Biochemist: The target is a YciI family protein from Acidobacteriaceae.

Its sequence: MSSSSPKRPDVPRNLKPYFLCLLKKGPRWNITEGNEDLMPKYLAWLRSETEARRILFAGPVTDRGDIIGIAVLAADTADEASAIADANPGIESGHFLAELHPCFLPALDGVKVEY

The starting nanobody, numbered sequentially rather than by an antibody scheme: QVQLVESGGGLAKPGGSLRLSCVATGTLYNLISMGWYRQAPGKDRELVAEILIFNYIRYADSVKGRFTISRDDAKNAVYLQMSDLKSEDTAVYYCNIKLGPSSSRGSEPIYYWGQGTRVTVSS

The two are predicted to dock like this:
């Protein structure tokens, strides 16, 4: 009987489901009228969602392309992820557009951020 | 290093218009904001208009509805369209760029300033 080498999977183990949110330029990206409170409202929303651990972390993308930010969402379903994203005041106003992708990542339960 | 070149200042009559331009040379990674400040004689420098991350725009109360800031990322440029000019708009206007810190520079933003372009509004 020939011995075999231990099998090693070609994929990582111990991954948990999350959603990757790509924040993109929305249809009203260039509309400045009425946007005086957008950043304070966005930051308040981000702090609230992070405290609730619905958002693990988020930040701007700085290469000045069509993707302007990212976030990692703690959601099990597309509907849950959409509910988190839709509460973003910039998405409600049309300044941002969220593009949501289910993904696997190592457990992020220990990640803590302040905004 | 980043260098800023302003242009477009000059003399205008009340109610007139001018368009300021600022072109940055160098690498603009981690851009936080591009904007315009002004300083009238005997006064402190004040923010006029600024485009921050997420295309968030701020205006000084005194210029809202009269001035419009915009940018062209392909040209590393920021513009200020000034309309309905008033004598109180007379100042030297400075282009400003804020970049985020790198890990090698600690946590403080990096600021660049232009040399200034004069705007005079007089009857």
């Amino acid at each position: 009987m020939s011995s075999s080498s231990p099998k090693r999977p070609d994929v990582p183990r111990n991954l948990k489901p999350y959603f990757l949110c790509l924040l993109k330029k929305g249809p009203r990206w260039n509309i400045t009228e009425g946007n005086e409170d957008l950043m304070p409202k966005y930051l308040a929303w981000l702090r609230s969602e992070t405290e609730a651990r619905r958002i693990l972390f988020a930040g701007p993308v700085t290469d000045r392309g069509d993707i302007i930010g990212i976030a990692v969402l703690a959601a099990d379903t597309a509907d849950e992820a959409s509910a988190i994203a839709d509460a973003n005041p910039g998405i409600e106003s049309g300044h941002f557009l969220a593009e949501l992708h289910p993904c696997f990542l190592p457990a992020l339960d220990g990640v803590k951020v302040e905004y | 290093q980043v260098q800023l070149v302003e242009s477009g200042g000059g003399l205008a009559k009340p109610g007139g218009s001018l368009r300021l331009s600022c072109v940055a040379t160098g690498t603009l990674y981690n851009l936080i904001s591009m904007g315009w400040y002004r300083q009238a004689p005997g006064k402190d420098r004040e923010l006029v208009a600024e485009i921050l991350i997420f295309n968030y725009i701020r205006y000084a109360d005194s210029v809202k509805g009269r001035f419009t800031i915009s940018r062209d990322d392909a040209k590393n440029a920021v513009y200020l369209q000034m309309s309905d000019l008033k004598s109180e708009d007379t100042a030297v206007y400075y282009c400003n760029i804020k970049l985020g810190p790198s890990s090698s520079r600690g946590s403080e933003p990096i600021y660049y300033w232009g040399q200034g372009t004069r705007v005079t509004v007089s009857s």

What is the site like?

Structural biologist: Target strand residues L23, P60, I68 and F96 and helix residues L38, M39 and Y42 form a largely hydrophobic patch, with W29, T32, E36, T62, R64 and H95 around it. The nanobody meets it mainly through CDR2. Every structure and outcome here is computed, and none is measured.

Biochemist: Does the nanobody mutant I53L/F54Y/R58N hold onto the target as well as the start?

Structural biologist: Just as well, by prediction, so the start remains the parent sequence. In CDR2, L53 still rests on target P60, and Y54 keeps most of phenylalanine's contacts, losing target L23. Neither residue at 58 makes lasting contact.

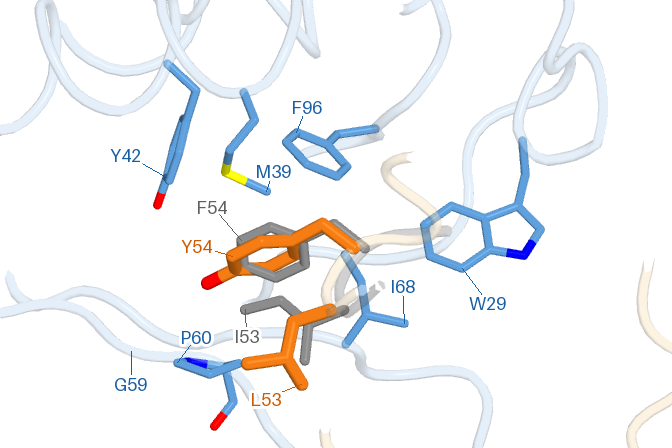
F54Y and I53L near target Y42, P60 and F96, with old side chains gray, new ones orange and target residues blue. Throughout, dashed lines are the polar contacts of just the one model drawn; the discussion ignores those that don't recur across predictions.

Biochemist: Is F54G/I57L worth pursuing?

Structural biologist: No, it is predicted to bind far worse, with no reliable placement. Glycine removes the ring lying against target L23, M39, Y42, P60, I68 and F96, probably costing more than the conservative change beside target T32.

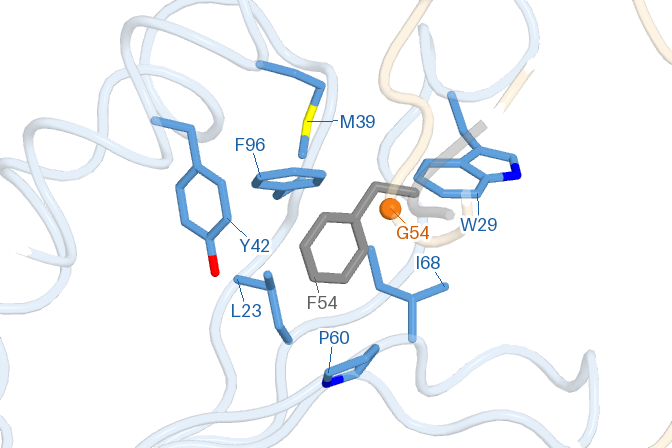
F54G with target L23, Y42, I68 and F96.

Biochemist: Does N30T/L31V/F54T improve on the parent sequence?

Structural biologist: No, predicted binding declines sharply and the docking is uncertain. In CDR1, binder N30 hydrogen-bonds to target T62, while L31 only grazes target R64. Small, polar threonine also seems a poor substitute for the ring at 54.

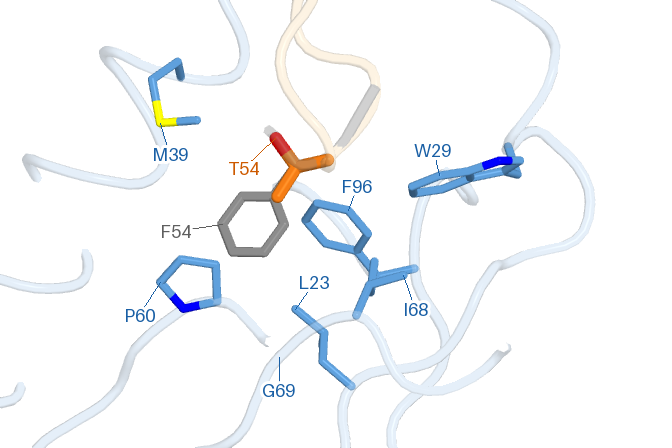
F54T with target L23, P60, I68 and F96.

Biochemist: With L28Y/N55S/Y56V, would binding strengthen?

Structural biologist: It is expected to weaken greatly, with no dependable pose. Binder L28 hardly contacts anything, but N55 and Y56 hydrogen-bond to the backbone of target W29 and E36, respectively. Serine may be too short, and valine has no hydroxyl.

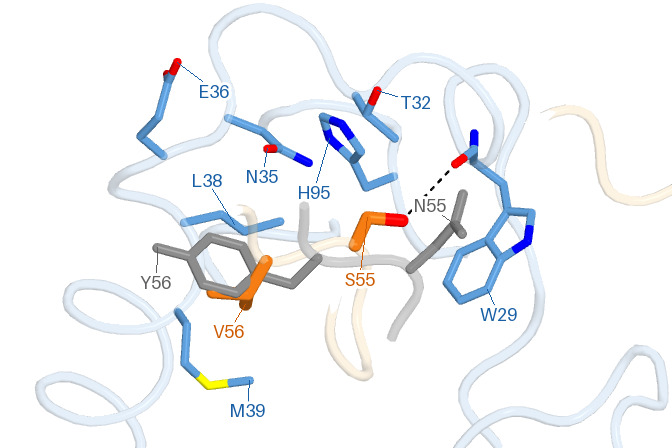
Y56V and N55S with target W29, E36 and M39.

Biochemist: Does L31H/N55K/Y56L gain or lose affinity?

Structural biologist: It loses a great deal in the prediction and finds no convincing fit. The same two hydrogen-bonding residues are replaced alongside a marginal CDR1 position, so their effects cannot be separated.

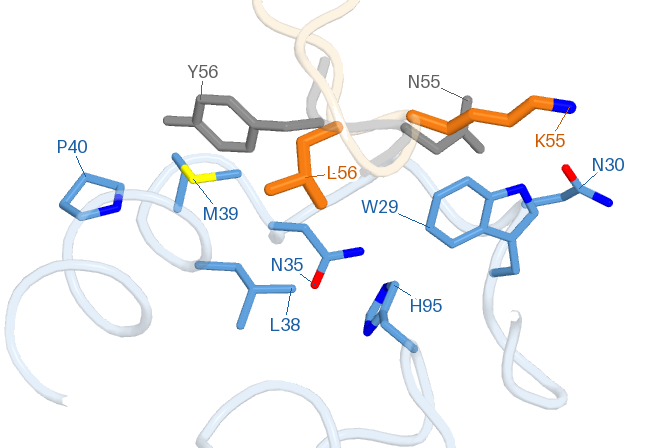
Y56L and N55K with target W29, M39 and P40.

Biochemist: Does L28F/Y56G/I57P hold on as well as the parent sequence?

Structural biologist: No, far less well as modelled, and its position is unresolved. Glycine gives up tyrosine's contacts with target E36, M39 and P40, and a neighbouring proline may distort CDR2.

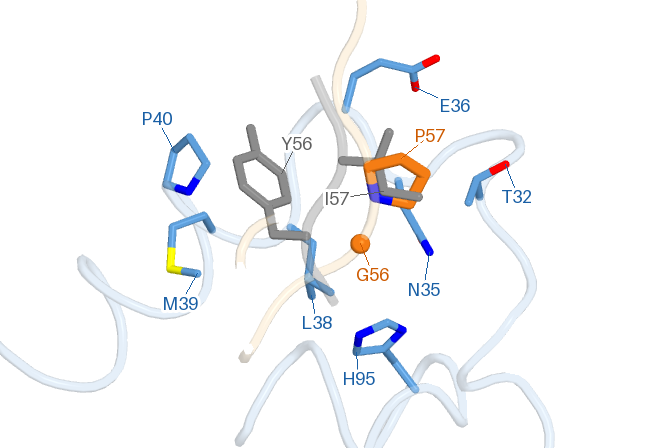
Y56G and I57P, laid onto the earlier design's pose, with target T32, E36 and M39.

Biochemist: Is Y56F/R58K worth pursuing?

Structural biologist: Yes, it is predicted to bind better and becomes the parent sequence. Without its hydroxyl, the ring leaves target E36 and settles against L38, M39, Y42 and F96. Binder L52 takes over F54's contact with target M39. Since K58 makes no steady contact, burying the ring is the likelier cause.

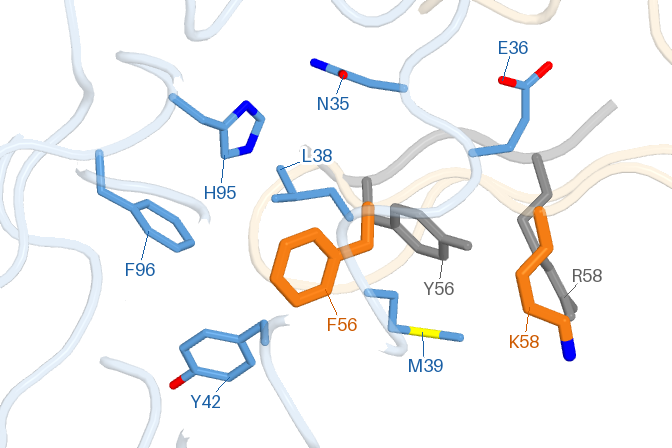
Y56F and R58K with target L38, M39, Y42 and F96.

Biochemist: Does F54V/N55I/Y59K improve binding?

Structural biologist: No, computed binding falls steeply. V54 leaves the hydrophobic patch for target W29, and I55 cannot make asparagine's hydrogen bond. A salt bridge from K59 to target E36, replacing tyrosine's packing, apparently cannot compensate.

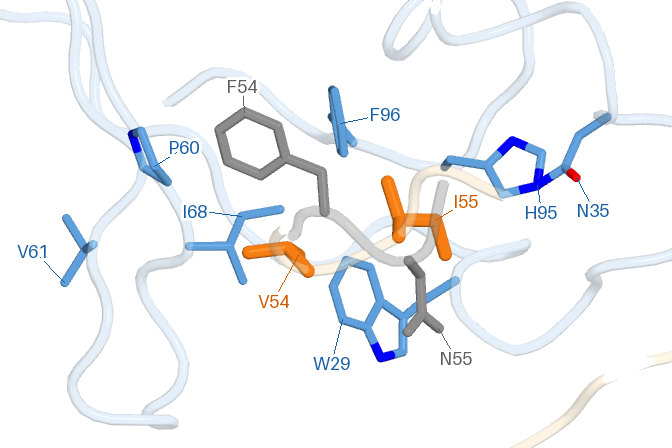
F54V and N55I with target W29, H95 and F96.

Biochemist: Would L28F/N55Y strengthen it?

Structural biologist: No, it is expected to become much weaker. F28 leans on target R64, and Y55 trades target W29 for backbone bonds to I31 and T32. Meanwhile binder F54 loses its bond to target H95, and F56 loses target F96. The bulky tyrosine may displace the loop.

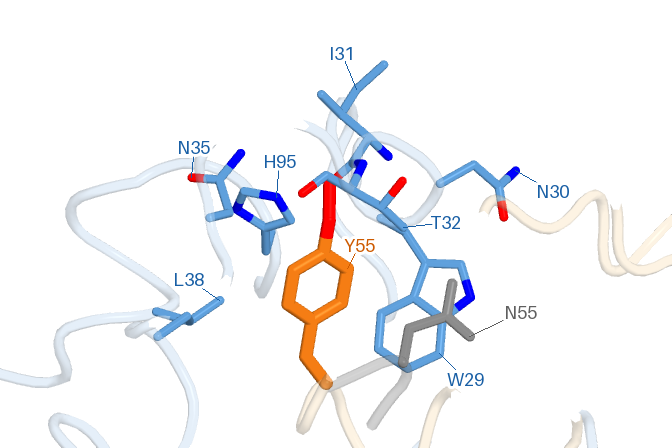
N55Y with target W29, I31 and T32.

Biochemist: Does L28D/N30D/F54M gain or lose affinity?

Structural biologist: Neither; predicted affinity is conserved, and the parent sequence stays. Flexible, hydrophobic M54 still reaches target Y42, P60, I68 and F96, so a ring seems dispensable. D28 gains a backbone hydrogen bond with target R64 as binder N76 loses its bond there, and D30 drops the bond to target T62.

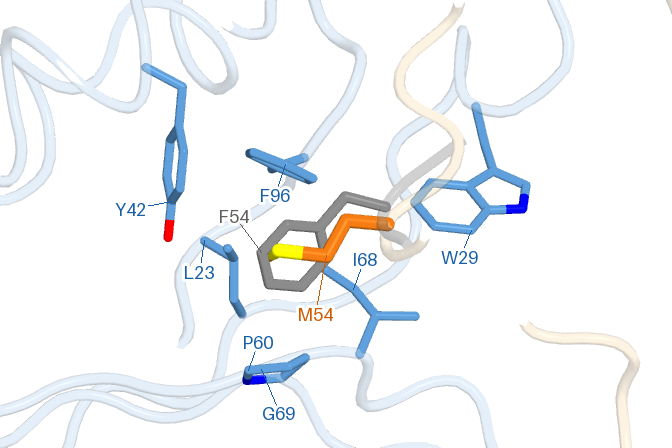
F54M with target Y42, P60, I68 and F96.

Biochemist: Does I53F/F56Y/I57F hold on as well?

Structural biologist: No, less well in the model. F53 adds target M39 and F57 stays on target T32, but Y56 returns to target E36 and P40, abandoning L38, Y42 and F96. That suggests the hydroxyl keeps the ring out of the patch.

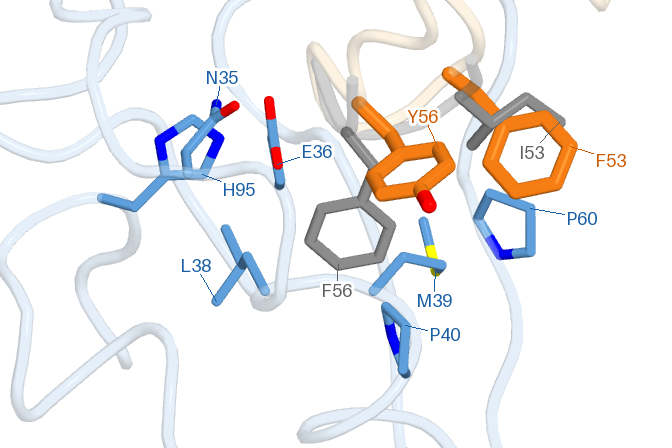
F56Y and I53F with target E36, M39 and P60.

Biochemist: Is F54L/F56Q/I57L worth pursuing?

Structural biologist: No, predicted binding is far worse, without a trustworthy pose. Both rings on the patch disappear together, and polar glutamine probably suits target L38 and M39 poorly.

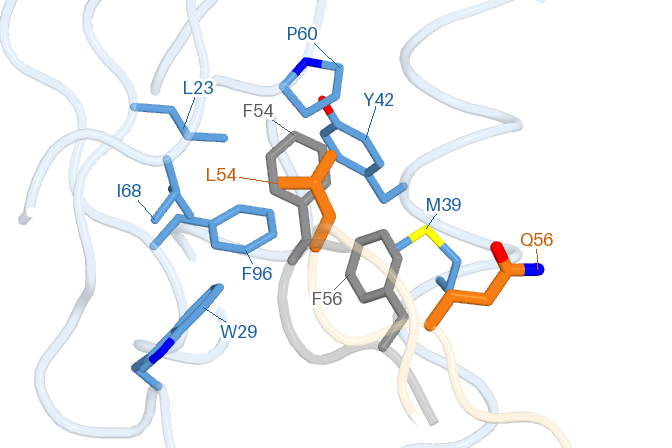
F54L and F56Q with target M39, Y42 and F96.

Biochemist: Does N30Q/I57K improve on the parent sequence?

Structural biologist: No, predicted binding is on a par, and neither mutation is kept. Q30 loses the bond to target T62, while K57 moves from target T32 to N35, bonding through its backbone. Both positions appear tolerant.

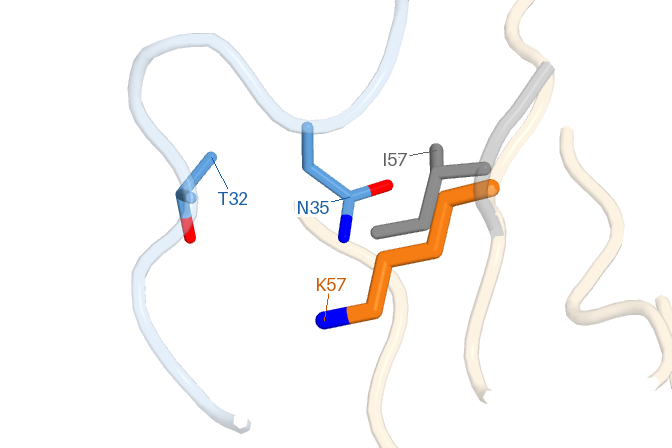
I57K with target T32 and N35.

Biochemist: Would L52V/N55D/K58D strengthen binding?

Structural biologist: It is predicted to weaken drastically, with no settled pose. Valine shortens the side chain touching target M39. Aspartate has asparagine's shape but normally cannot donate a side-chain hydrogen bond, which may matter at target W29's backbone.

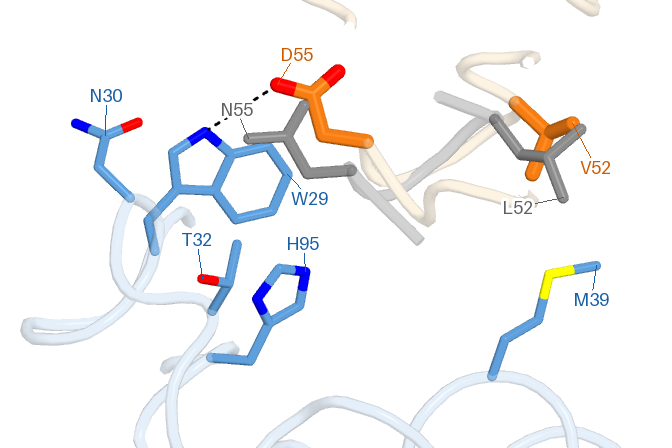
N55D and L52V with target W29 and M39.

Biochemist: Does L52M/F56I/Y59T gain or lose affinity?

Structural biologist: Neither, by prediction, so the parent sequence stands. M52 and T59 lose target M39 and E36, respectively. I56 keeps target L38 and M39 and swaps Y42 and F96 for N35 and E36. New contacts elsewhere, including binder N55's backbone bond to target N35, may compensate.

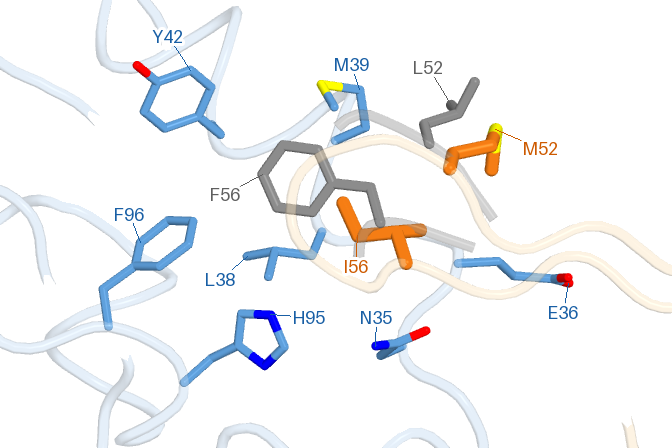
F56I and L52M with target N35, E36, L38 and M39.

Biochemist: Does N30R/F54Y/Y111N hold on as well?

Structural biologist: Even better in the prediction, making it the parent sequence. Y54 keeps most of the packing and adds a hydrogen bond to target G59's backbone, while binder N55 and I57 bond to target N35. R30 only brushes target T62, and N111 in CDR3 makes no steady contact. The hydroxyl plausibly helps, though the earlier F54Y mutant lacked that bond and was neutral.

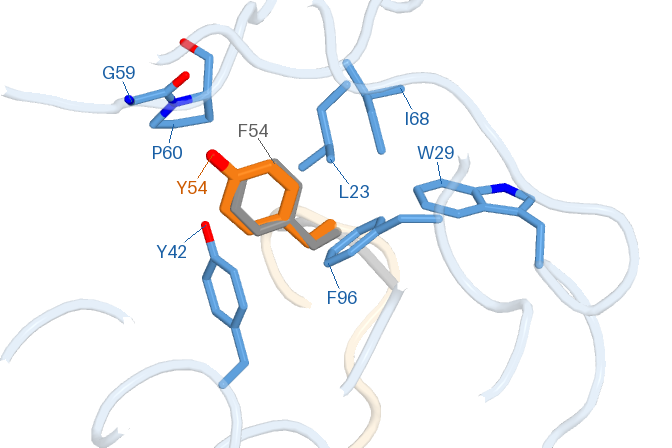
F54Y with target Y42, G59, P60 and F96.

Biochemist: Is L52P/I53L/S104P worth pursuing?

Structural biologist: No, it is expected to bind far worse and cannot be placed reliably. Position 104 in CDR3 has no steady contact, and I53L was tolerated earlier. Proline at 52, replacing the leucine on target M39, may bend the start of CDR2.

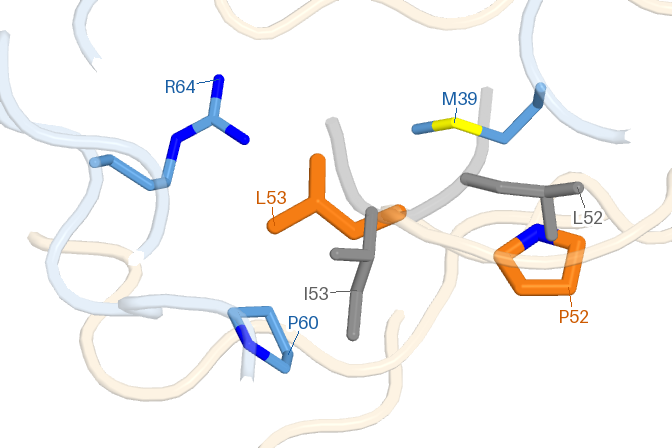
I53L and L52P with target M39 and P60.

Biochemist: Does I53L/I57V/S104P improve binding?

Structural biologist: Yes, predicted binding improves, and this becomes the parent sequence. L53 stays on target P60, V57 keeps target T32 but releases N35, and framework D73 packs against target R64. These contacts hardly explain the gain, but the two shared mutations point to L52P as the previous mutant's problem.

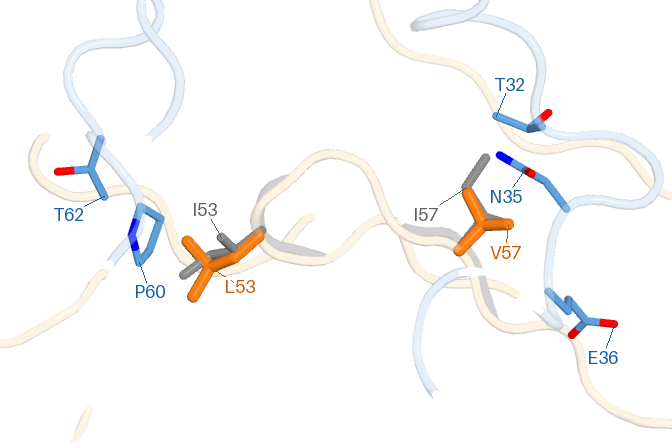
I57V and I53L with target T32, N35 and P60.

Biochemist: Would L28M/L31Q/F56M strengthen it?

Structural biologist: No, it is modelled as much weaker. M28 loosens the contact with target R64, Q31 remains marginal, and M56 loses target Y42. Isoleucine also lost Y42 without penalty, so the contacts don't fully explain the drop.

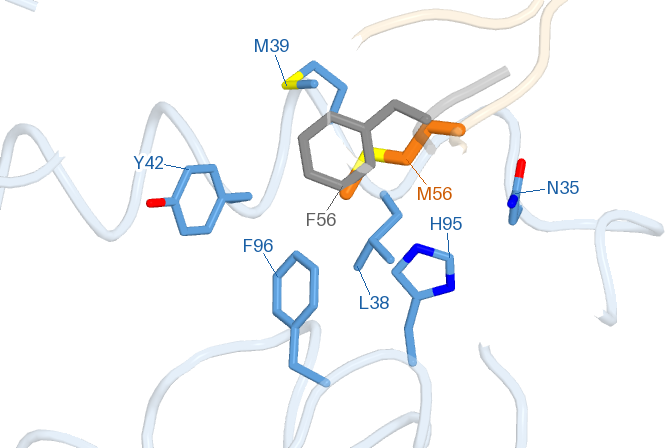
F56M with target L38, M39, Y42 and F96.

Biochemist: Which design is best overall?

Structural biologist: The one carrying N30R/I53L/F54Y/Y56F/I57V/R58K/S104P/Y111N, predicted to bind far better than the start, with a confidently modelled interface.

Its sequence: QVQLVESGGGLAKPGGSLRLSCVATGTLYRLISMGWYRQAPGKDRELVAEILLYNFVKYADSVKGRFTISRDDAKNAVYLQMSDLKSEDTAVYYCNIKLGPSSPRGSEPINYWGQGTRVTVSS

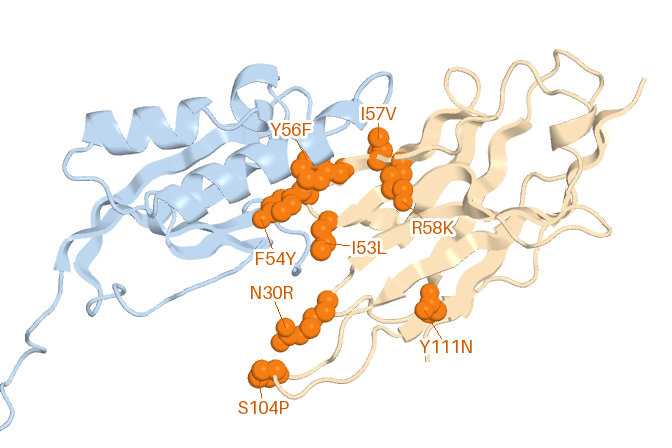
The final complex, with the target pale blue, the binder pale orange and side chains that differ from the start as orange spheres.

Biochemist: What does this target want from a binder?

Structural biologist: The predictions favor an interface carried by CDR2 positions 54 to 56. Position 54 needs a large, mostly hydrophobic side chain against target Y42, P60, I68 and F96. Phenylalanine and methionine serve, and tyrosine can add hydrogen bonds to target G59's backbone and Y42. At 55 they favor asparagine, bonded to target W29's backbone; every mutant replacing it fares far worse, though each carries other mutations. At 56 they favor phenylalanine against target L38, M39, Y42 and F96, with isoleucine tolerated.

Around that core, binder L52, L53 and V57 cover target M39, P60 and T32, while framework K64 and D73 form salt bridges with target E36 and R64. Binder positions 30 and 57 accept varied side chains. The predictions argue against small residues at 54, glycine or polar side chains at 56, and proline at 52.